The target was the bacterial peroxide-responsive repressor PerR.

Target sequence: MITDGKDQTNMQNITDELLNKGIKPSFIRVSVLNYLRSSFDHPTIDLIYNSLKPTIPTLSKTSVYNTVELLADFDLINVVTIDKNESRYDGNIEFHGHFKCEKCNKLYDFRLLNLVYGDLEGFSIKSKDVYFTGVCRKCLKVYL

Starting antibody Fv, with VH and VL each numbered sequentially: VH: EVKLLESGPGLVQPSQTLSLTCTVSGFSLTSYSVSWVRQPPGKGLEWIAAIKPEDIKSYNSALKSRLSINRDTSKSQVFLKMNSLQTEDTAIYFCTRDRPGGRPEYWGPGTMVTVSS VL: DIQMTQSPPSLSASLGDKVTITCQASQDIDMYLAWYQQKPGKAPRQLIRYISLLELGTPSRFSGSGSGRDFSFSISNVASEDIASYYCLQWGDGVTFGAGTKLEIK

All structures and binding outcomes here were predicted, with no affinity measurements behind them.

## Design 1

VH I56D was paired with VL D30V. VH Ile56 had grazed PerR Lys61 and Tyr65, while VL Asp30 formed a salt bridge with PerR Arg29. The pair was predicted to impair binding severely. No reliable pose emerged, but losing the salt bridge was a plausible cause.

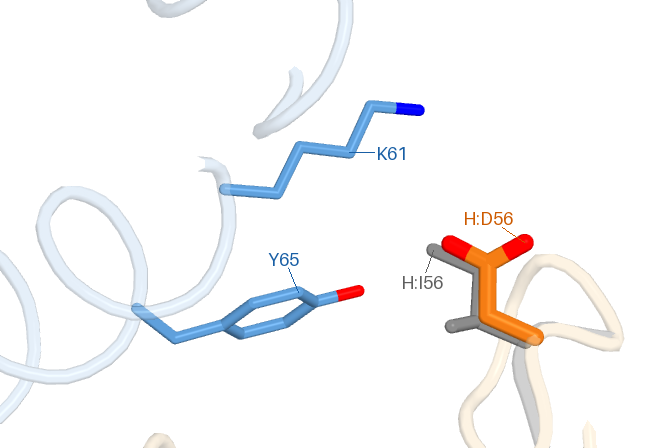
VH I56D overlaid on the earlier pose near PerR Lys61 and Tyr65, with the old side chain gray, the new orange and target residues blue. The close-ups each come from a single predicted structure, whose polar contacts are dashed; a bond that most other predictions lack is treated as absent in the text.

## Design 2

VH T30N, R99N and G101N accompanied VL M31W. On PerR, VH Thr30 had contacted Lys84 and Asn85, VH Arg99 Glu69 and Asp73, VH Gly101 Glu69, and VL Met31 Ile23 and Leu70. Predicted binding was greatly impaired. With four changes and no trustworthy pose, the cause stayed unresolved.

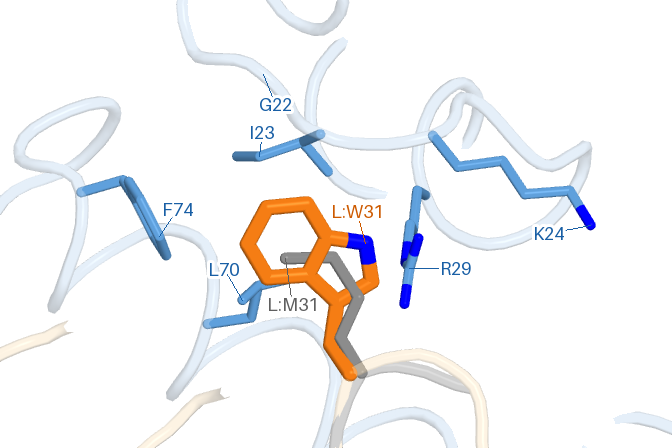
VL M31W near PerR Ile23, Leu70 and Phe74.

## Design 3

VL Y50S and L53E replaced two residues resting against PerR Phe74; the tyrosine also hydrogen-bonded to PerR Asp73 and the Leu70 backbone. These substitutions were predicted to impair binding. The pose was uncertain, though two polar replacements may have covered this hydrophobic patch poorly.

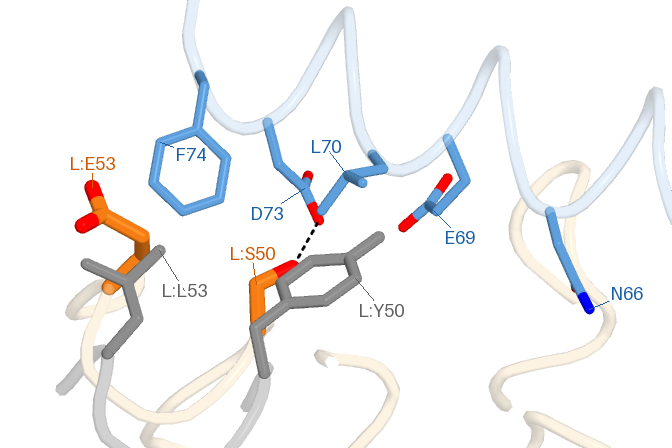
VL Y50S and L53E beside PerR Leu70, Asp73 and Phe74.

## Design 4

VL M31K and W91S altered the methionine against PerR Ile23 and Leu70 and the tryptophan whose backbone bonded to PerR Asn66. A large impairment of binding was predicted, without a dependable pose. Placing a charged lysine among nonpolar residues may have been costly.

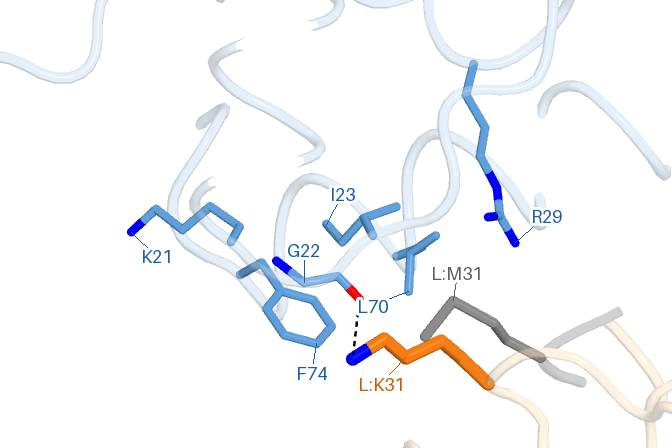
VL M31K near PerR Ile23, Arg29 and Leu70.

## Design 5

VH P53A came with VL Y50R. The proline had brushed PerR Tyr65, and the tyrosine lay across PerR Leu70, Asp73 and Phe74. This design was predicted to impair binding sharply. No credible pose explained why, and the starting Fv remained the incumbent.

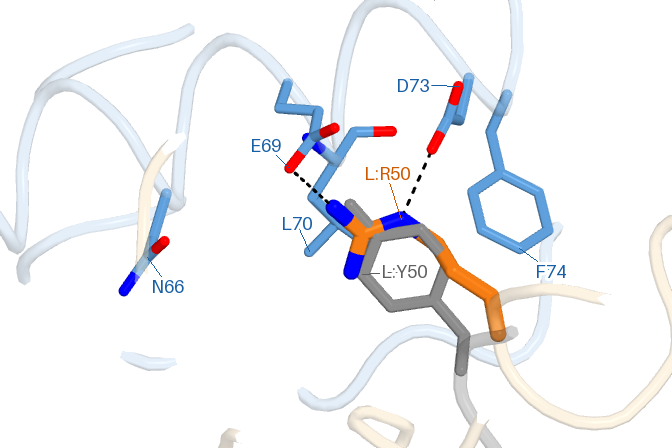
VL Y50R beside PerR Leu70, Asp73 and Phe74.

## Design 6

VH R103K changed an arginine salt-bridged to PerR Glu69 and Asp73, and VL L56F a leucine just reaching PerR Lys126. Together they were predicted to improve binding, and both were carried forward.

VL Phe56 packed against PerR Lys126, whereas VH Lys103 held no stable contact. An aromatic ring can shelter lysine's aliphatic stem, but neither substitution was isolated, and the contacts did not fully explain a gain despite lost salt bridges.

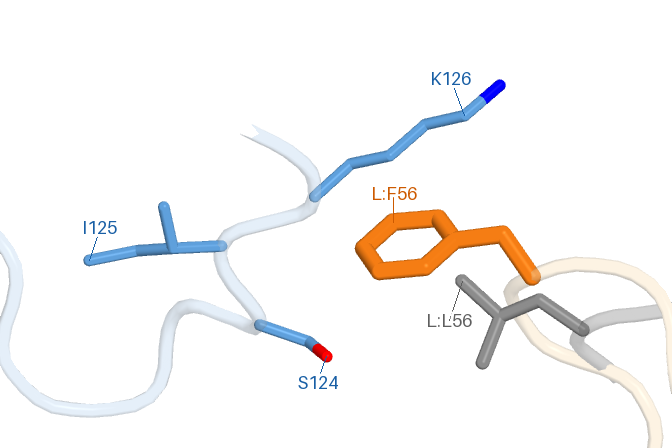
VL L56F near PerR Ser124, Ile125 and Lys126.

## Design 7

VH S58A and P100M replaced a serine without a steady partner and a proline against PerR Tyr65. Predicted binding improved, making this the incumbent.

VH Ala58 remained unengaged, but VH Met100 reached PerR Tyr65, Glu69 and Val79. The pose shifted, bringing VH Ser33 against PerR Tyr65 and adding hydrogen bonds to PerR Ser87. The long, flexible methionine may have filled this surface better than proline.

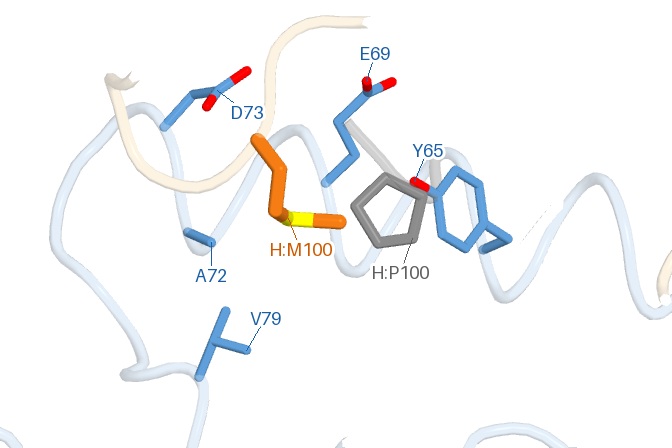
VH P100M near PerR Tyr65, Glu69 and Val79, with the old binder overlaid on the new pose.

## Design 8

VH V34D and K52F changed a valine with no lasting target contact and a lysine lying on PerR Tyr65. The combination was predicted to impair binding greatly.

VH Phe52 packed against PerR Thr62 and Tyr65, while VH Asp34 found no partner. This valine usually points into the antibody core, so a buried charge may have disturbed the support for the loops.

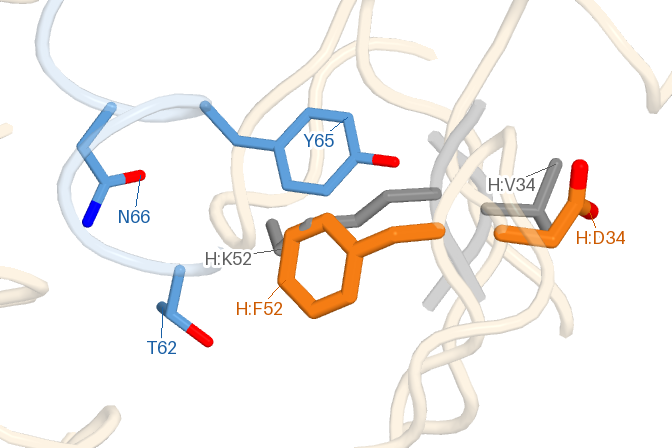
VH K52F and V34D with PerR Thr62, Tyr65 and Asn66.

## Design 9

VH K52F returned alongside VH T30S, A58S and D98R. On PerR, the lysine had touched Tyr65, the threonine Asn85, Glu86 and Ser87, and the aspartate, faintly, Glu69; the alanine had no steady partner. The set was predicted to improve binding and became the incumbent.

VH Arg98 formed a salt bridge with PerR Glu69 and a hydrogen bond with PerR Asn66. VH Phe52 again covered PerR Thr62 and Tyr65, VH Ser30 added a bond to the PerR Lys84 backbone, and VH Ser58 grazed PerR Thr62. Charge pairing and aromatic packing may both have helped. Since phenylalanine was tolerated here, VH V34D became the likelier culprit in design 8.

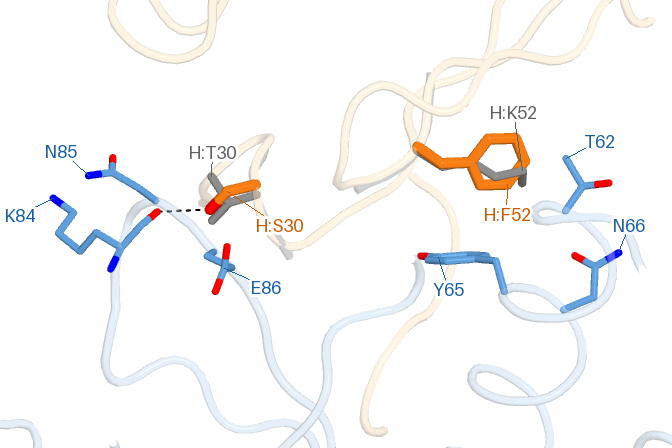
VH T30S and K52F with PerR Thr62, Tyr65, Lys84 and Asn85.

## Design 10

VH S33T, P53I and S58R joined VL Y32L. VH Ser33 and Pro53 had rested on PerR Tyr65, VH Ser58 skimmed PerR Thr62, and VL Tyr32 engaged PerR Arg29 and Leu70. The changes were predicted to impair binding.

On PerR, VH Thr33 bonded to Tyr65, VH Arg58 bonded to Thr62, and VH Ile53 met Ile45 and Tyr65. However, VL Leu32 lacked the hydroxyl to bond with PerR Arg29, and hydrogen bonds to PerR Lys84 and Ser87 were lost. Those losses perhaps outweighed the gains.

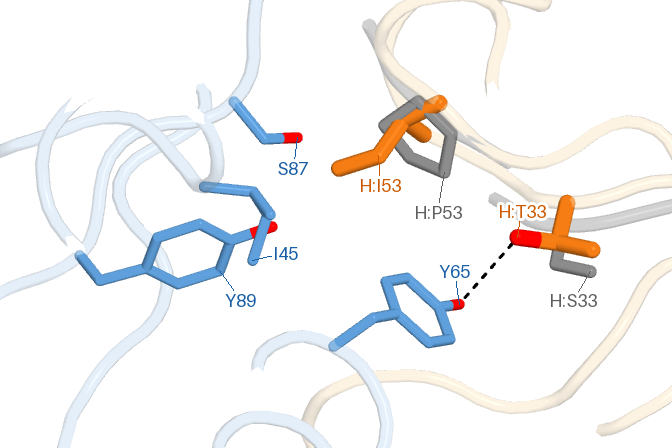
VH P53I and S33T near PerR Ile45, Tyr65 and Ser87.

## Design 11

VH S30I and S31T replaced serines that hydrogen-bonded along PerR Lys84 and Ser87, while VL Y50D and L53I altered the pair over PerR Phe74. Predicted binding was essentially unchanged, so the incumbent stayed.

VH Ile30 lay along PerR Asn85 to Ser87, and VH Thr31 met PerR Thr81. Both VL replacements still touched PerR Phe74, although VL Asp50 sat near the like-charged PerR Asp73. New packing may have offset the poorer polar interactions.

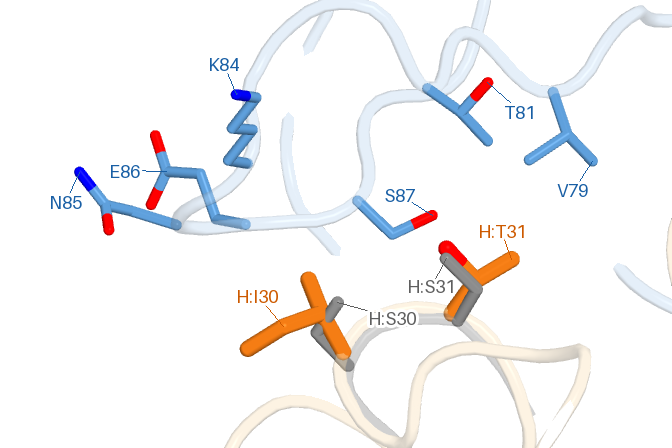
VH S30I and S31T beside PerR Thr81, Asn85 and Ser87.

## Design 12

VH P53T and E54D changed the proline on PerR Tyr65 and a glutamate that packed against PerR Thr44 and Ile45 and bonded to the Ile45 and Asp46 backbone. Impaired binding was predicted.

VH Thr53 made only glancing contacts. VH Asp54 kept just the backbone bond to PerR Asp46, close to that residue's negative charge. The shorter acid may have lacked the reach for both backbone partners.

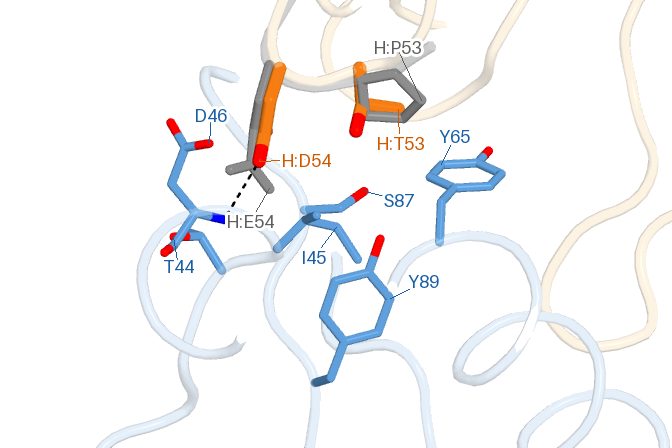
VH E54D and P53T near PerR Ile45, Asp46 and Tyr65.

## Design 13

VH P53E replaced the same proline on PerR Tyr65, and VL F56A removed a ring that by now had no steady target contact. They were predicted to impair binding.

VH Glu53 still touched PerR Tyr65 and bonded to PerR Tyr89, while VL Ala56 was unengaged. VH Ser30 lost both hydrogen bonds, suggesting that the rigid proline had helped position neighboring loops.

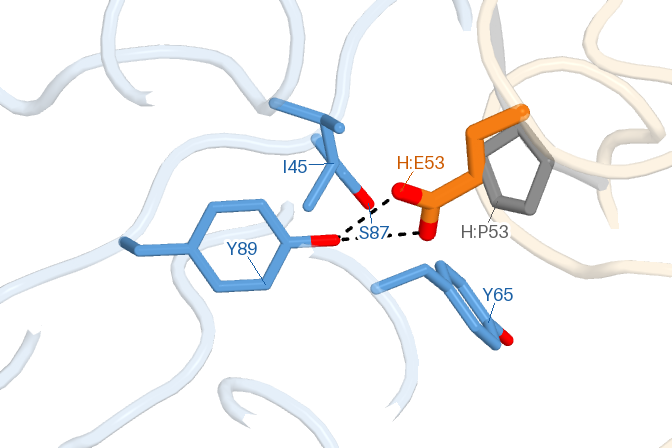
VH P53E near PerR Tyr65 and Tyr89.

## Design 14

VH R99F removed a salt bridge to PerR Asp73, and VL Y50H exchanged the ring over PerR Leu70, Asp73 and Phe74. Binding was predicted to hold about level, and neither substitution was kept.

VH Phe99 lay against PerR Glu69 and Asp73. VL His50 preserved the tyrosine's packing and hydrogen-bonded to PerR Asp73, possibly compensating for the missing charge pair.

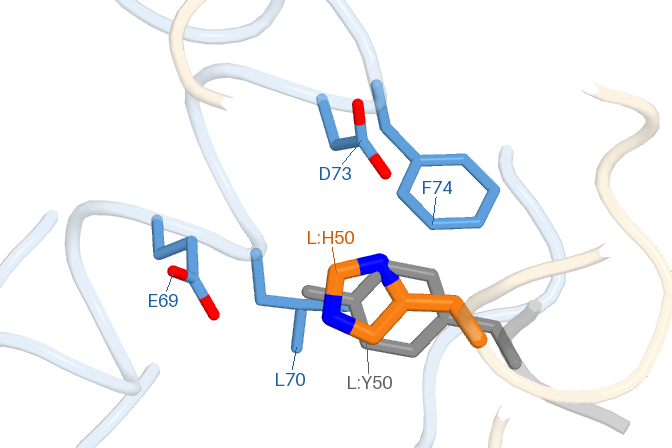
VL Y50H beside PerR Leu70, Asp73 and Phe74.

## Design 15

VH I56D and R98D replaced an isoleucine against PerR Ile45 and Lys61 and the arginine engaging PerR Asn66 and Glu69. Little change in binding was predicted, leaving the incumbent in place.

VH Asp56 gained a salt bridge to PerR Lys61 and a hydrogen bond to PerR Tyr65, perhaps balancing repulsion between VH Asp98 and PerR Glu69. This tolerance pointed toward VL D30V as the problem in design 1, although the backgrounds differed.

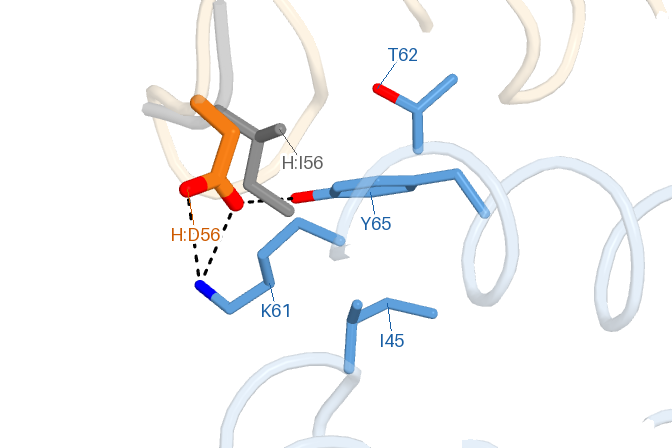
VH I56D near PerR Ile45, Lys61 and Tyr65.

## Design 16

VH R98M and G101F changed the arginine bonded to PerR Asn66 and Glu69 and a glycine scarcely reaching PerR Ala72 and Val79. This pair was predicted to impair binding.

VH Phe101 spread across PerR Val68, Glu69, Ala72, Val79 and Tyr89, but VH Met98 held no contact and VH Met100 left PerR Val79. The ring may have competed with existing packing while failing to repay the arginine's lost bonds.

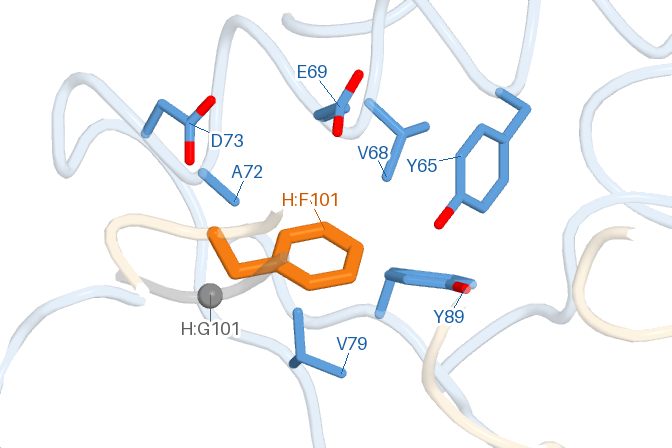
VH G101F among PerR Val68, Ala72, Val79 and Tyr89.

## The resulting Fv

Design 9 was the best overall, with greatly improved predicted binding over the start and a confidently modelled interface. It carried VH T30S, K52F, D98R, P100M and R103K, plus VL L56F.

Final sequence: VH: EVKLLESGPGLVQPSQTLSLTCTVSGFSLSSYSVSWVRQPPGKGLEWIAAIFPEDIKSYNSALKSRLSINRDTSKSQVFLKMNSLQTEDTAIYFCTRRRMGGKPEYWGPGTMVTVSS VL: DIQMTQSPPSLSASLGDKVTITCQASQDIDMYLAWYQQKPGKAPRQLIRYISLLEFGTPSRFSGSGSGRDFSFSISNVASEDIASYYCLQWGDGVTFGAGTKLEIK

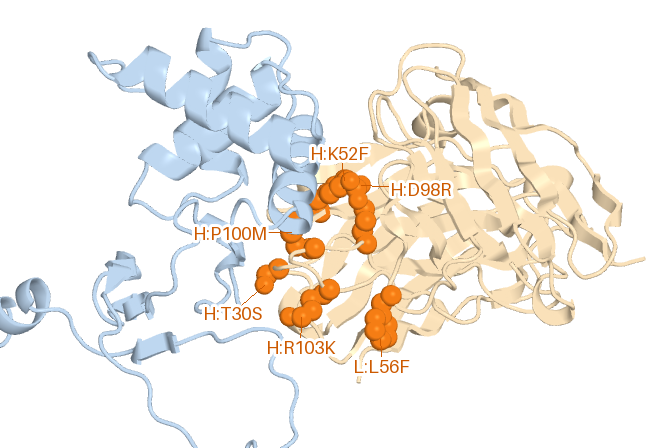
The final complex, with PerR pale blue, the Fv pale orange and side chains differing from the start as orange spheres.

## What PerR wanted from a binder

The predictions favored nonpolar packing around PerR Tyr65 from VH Phe52, Pro53 and Met100, and over the PerR Ile23, Leu70 and Phe74 patch from VL Met31, Tyr50 and Leu53. Complementary charges accompanied this packing: VH Arg98 faced PerR Glu69, VH Arg99 and VL Arg49 faced PerR Asp73, and VL Asp30, supported by VL Tyr32, faced PerR Arg29. Small hydroxyl residues at VH 28, 30 and 31 suited the PerR loop from Lys84 to Ser87, and the long acid VH Glu54 reached the PerR Ile45 and Asp46 backbone.

Either VH arginine, or VL Tyr50, could be exchanged without predicted loss in some designs that gained other contacts. The predictions disfavored designs that put charge at VH 34, VL 31 or VL 53, replaced VH Pro53, shortened VH Glu54, or removed a partner of PerR Arg29. Because substitutions always came in groups, each of these preferences remained an inference.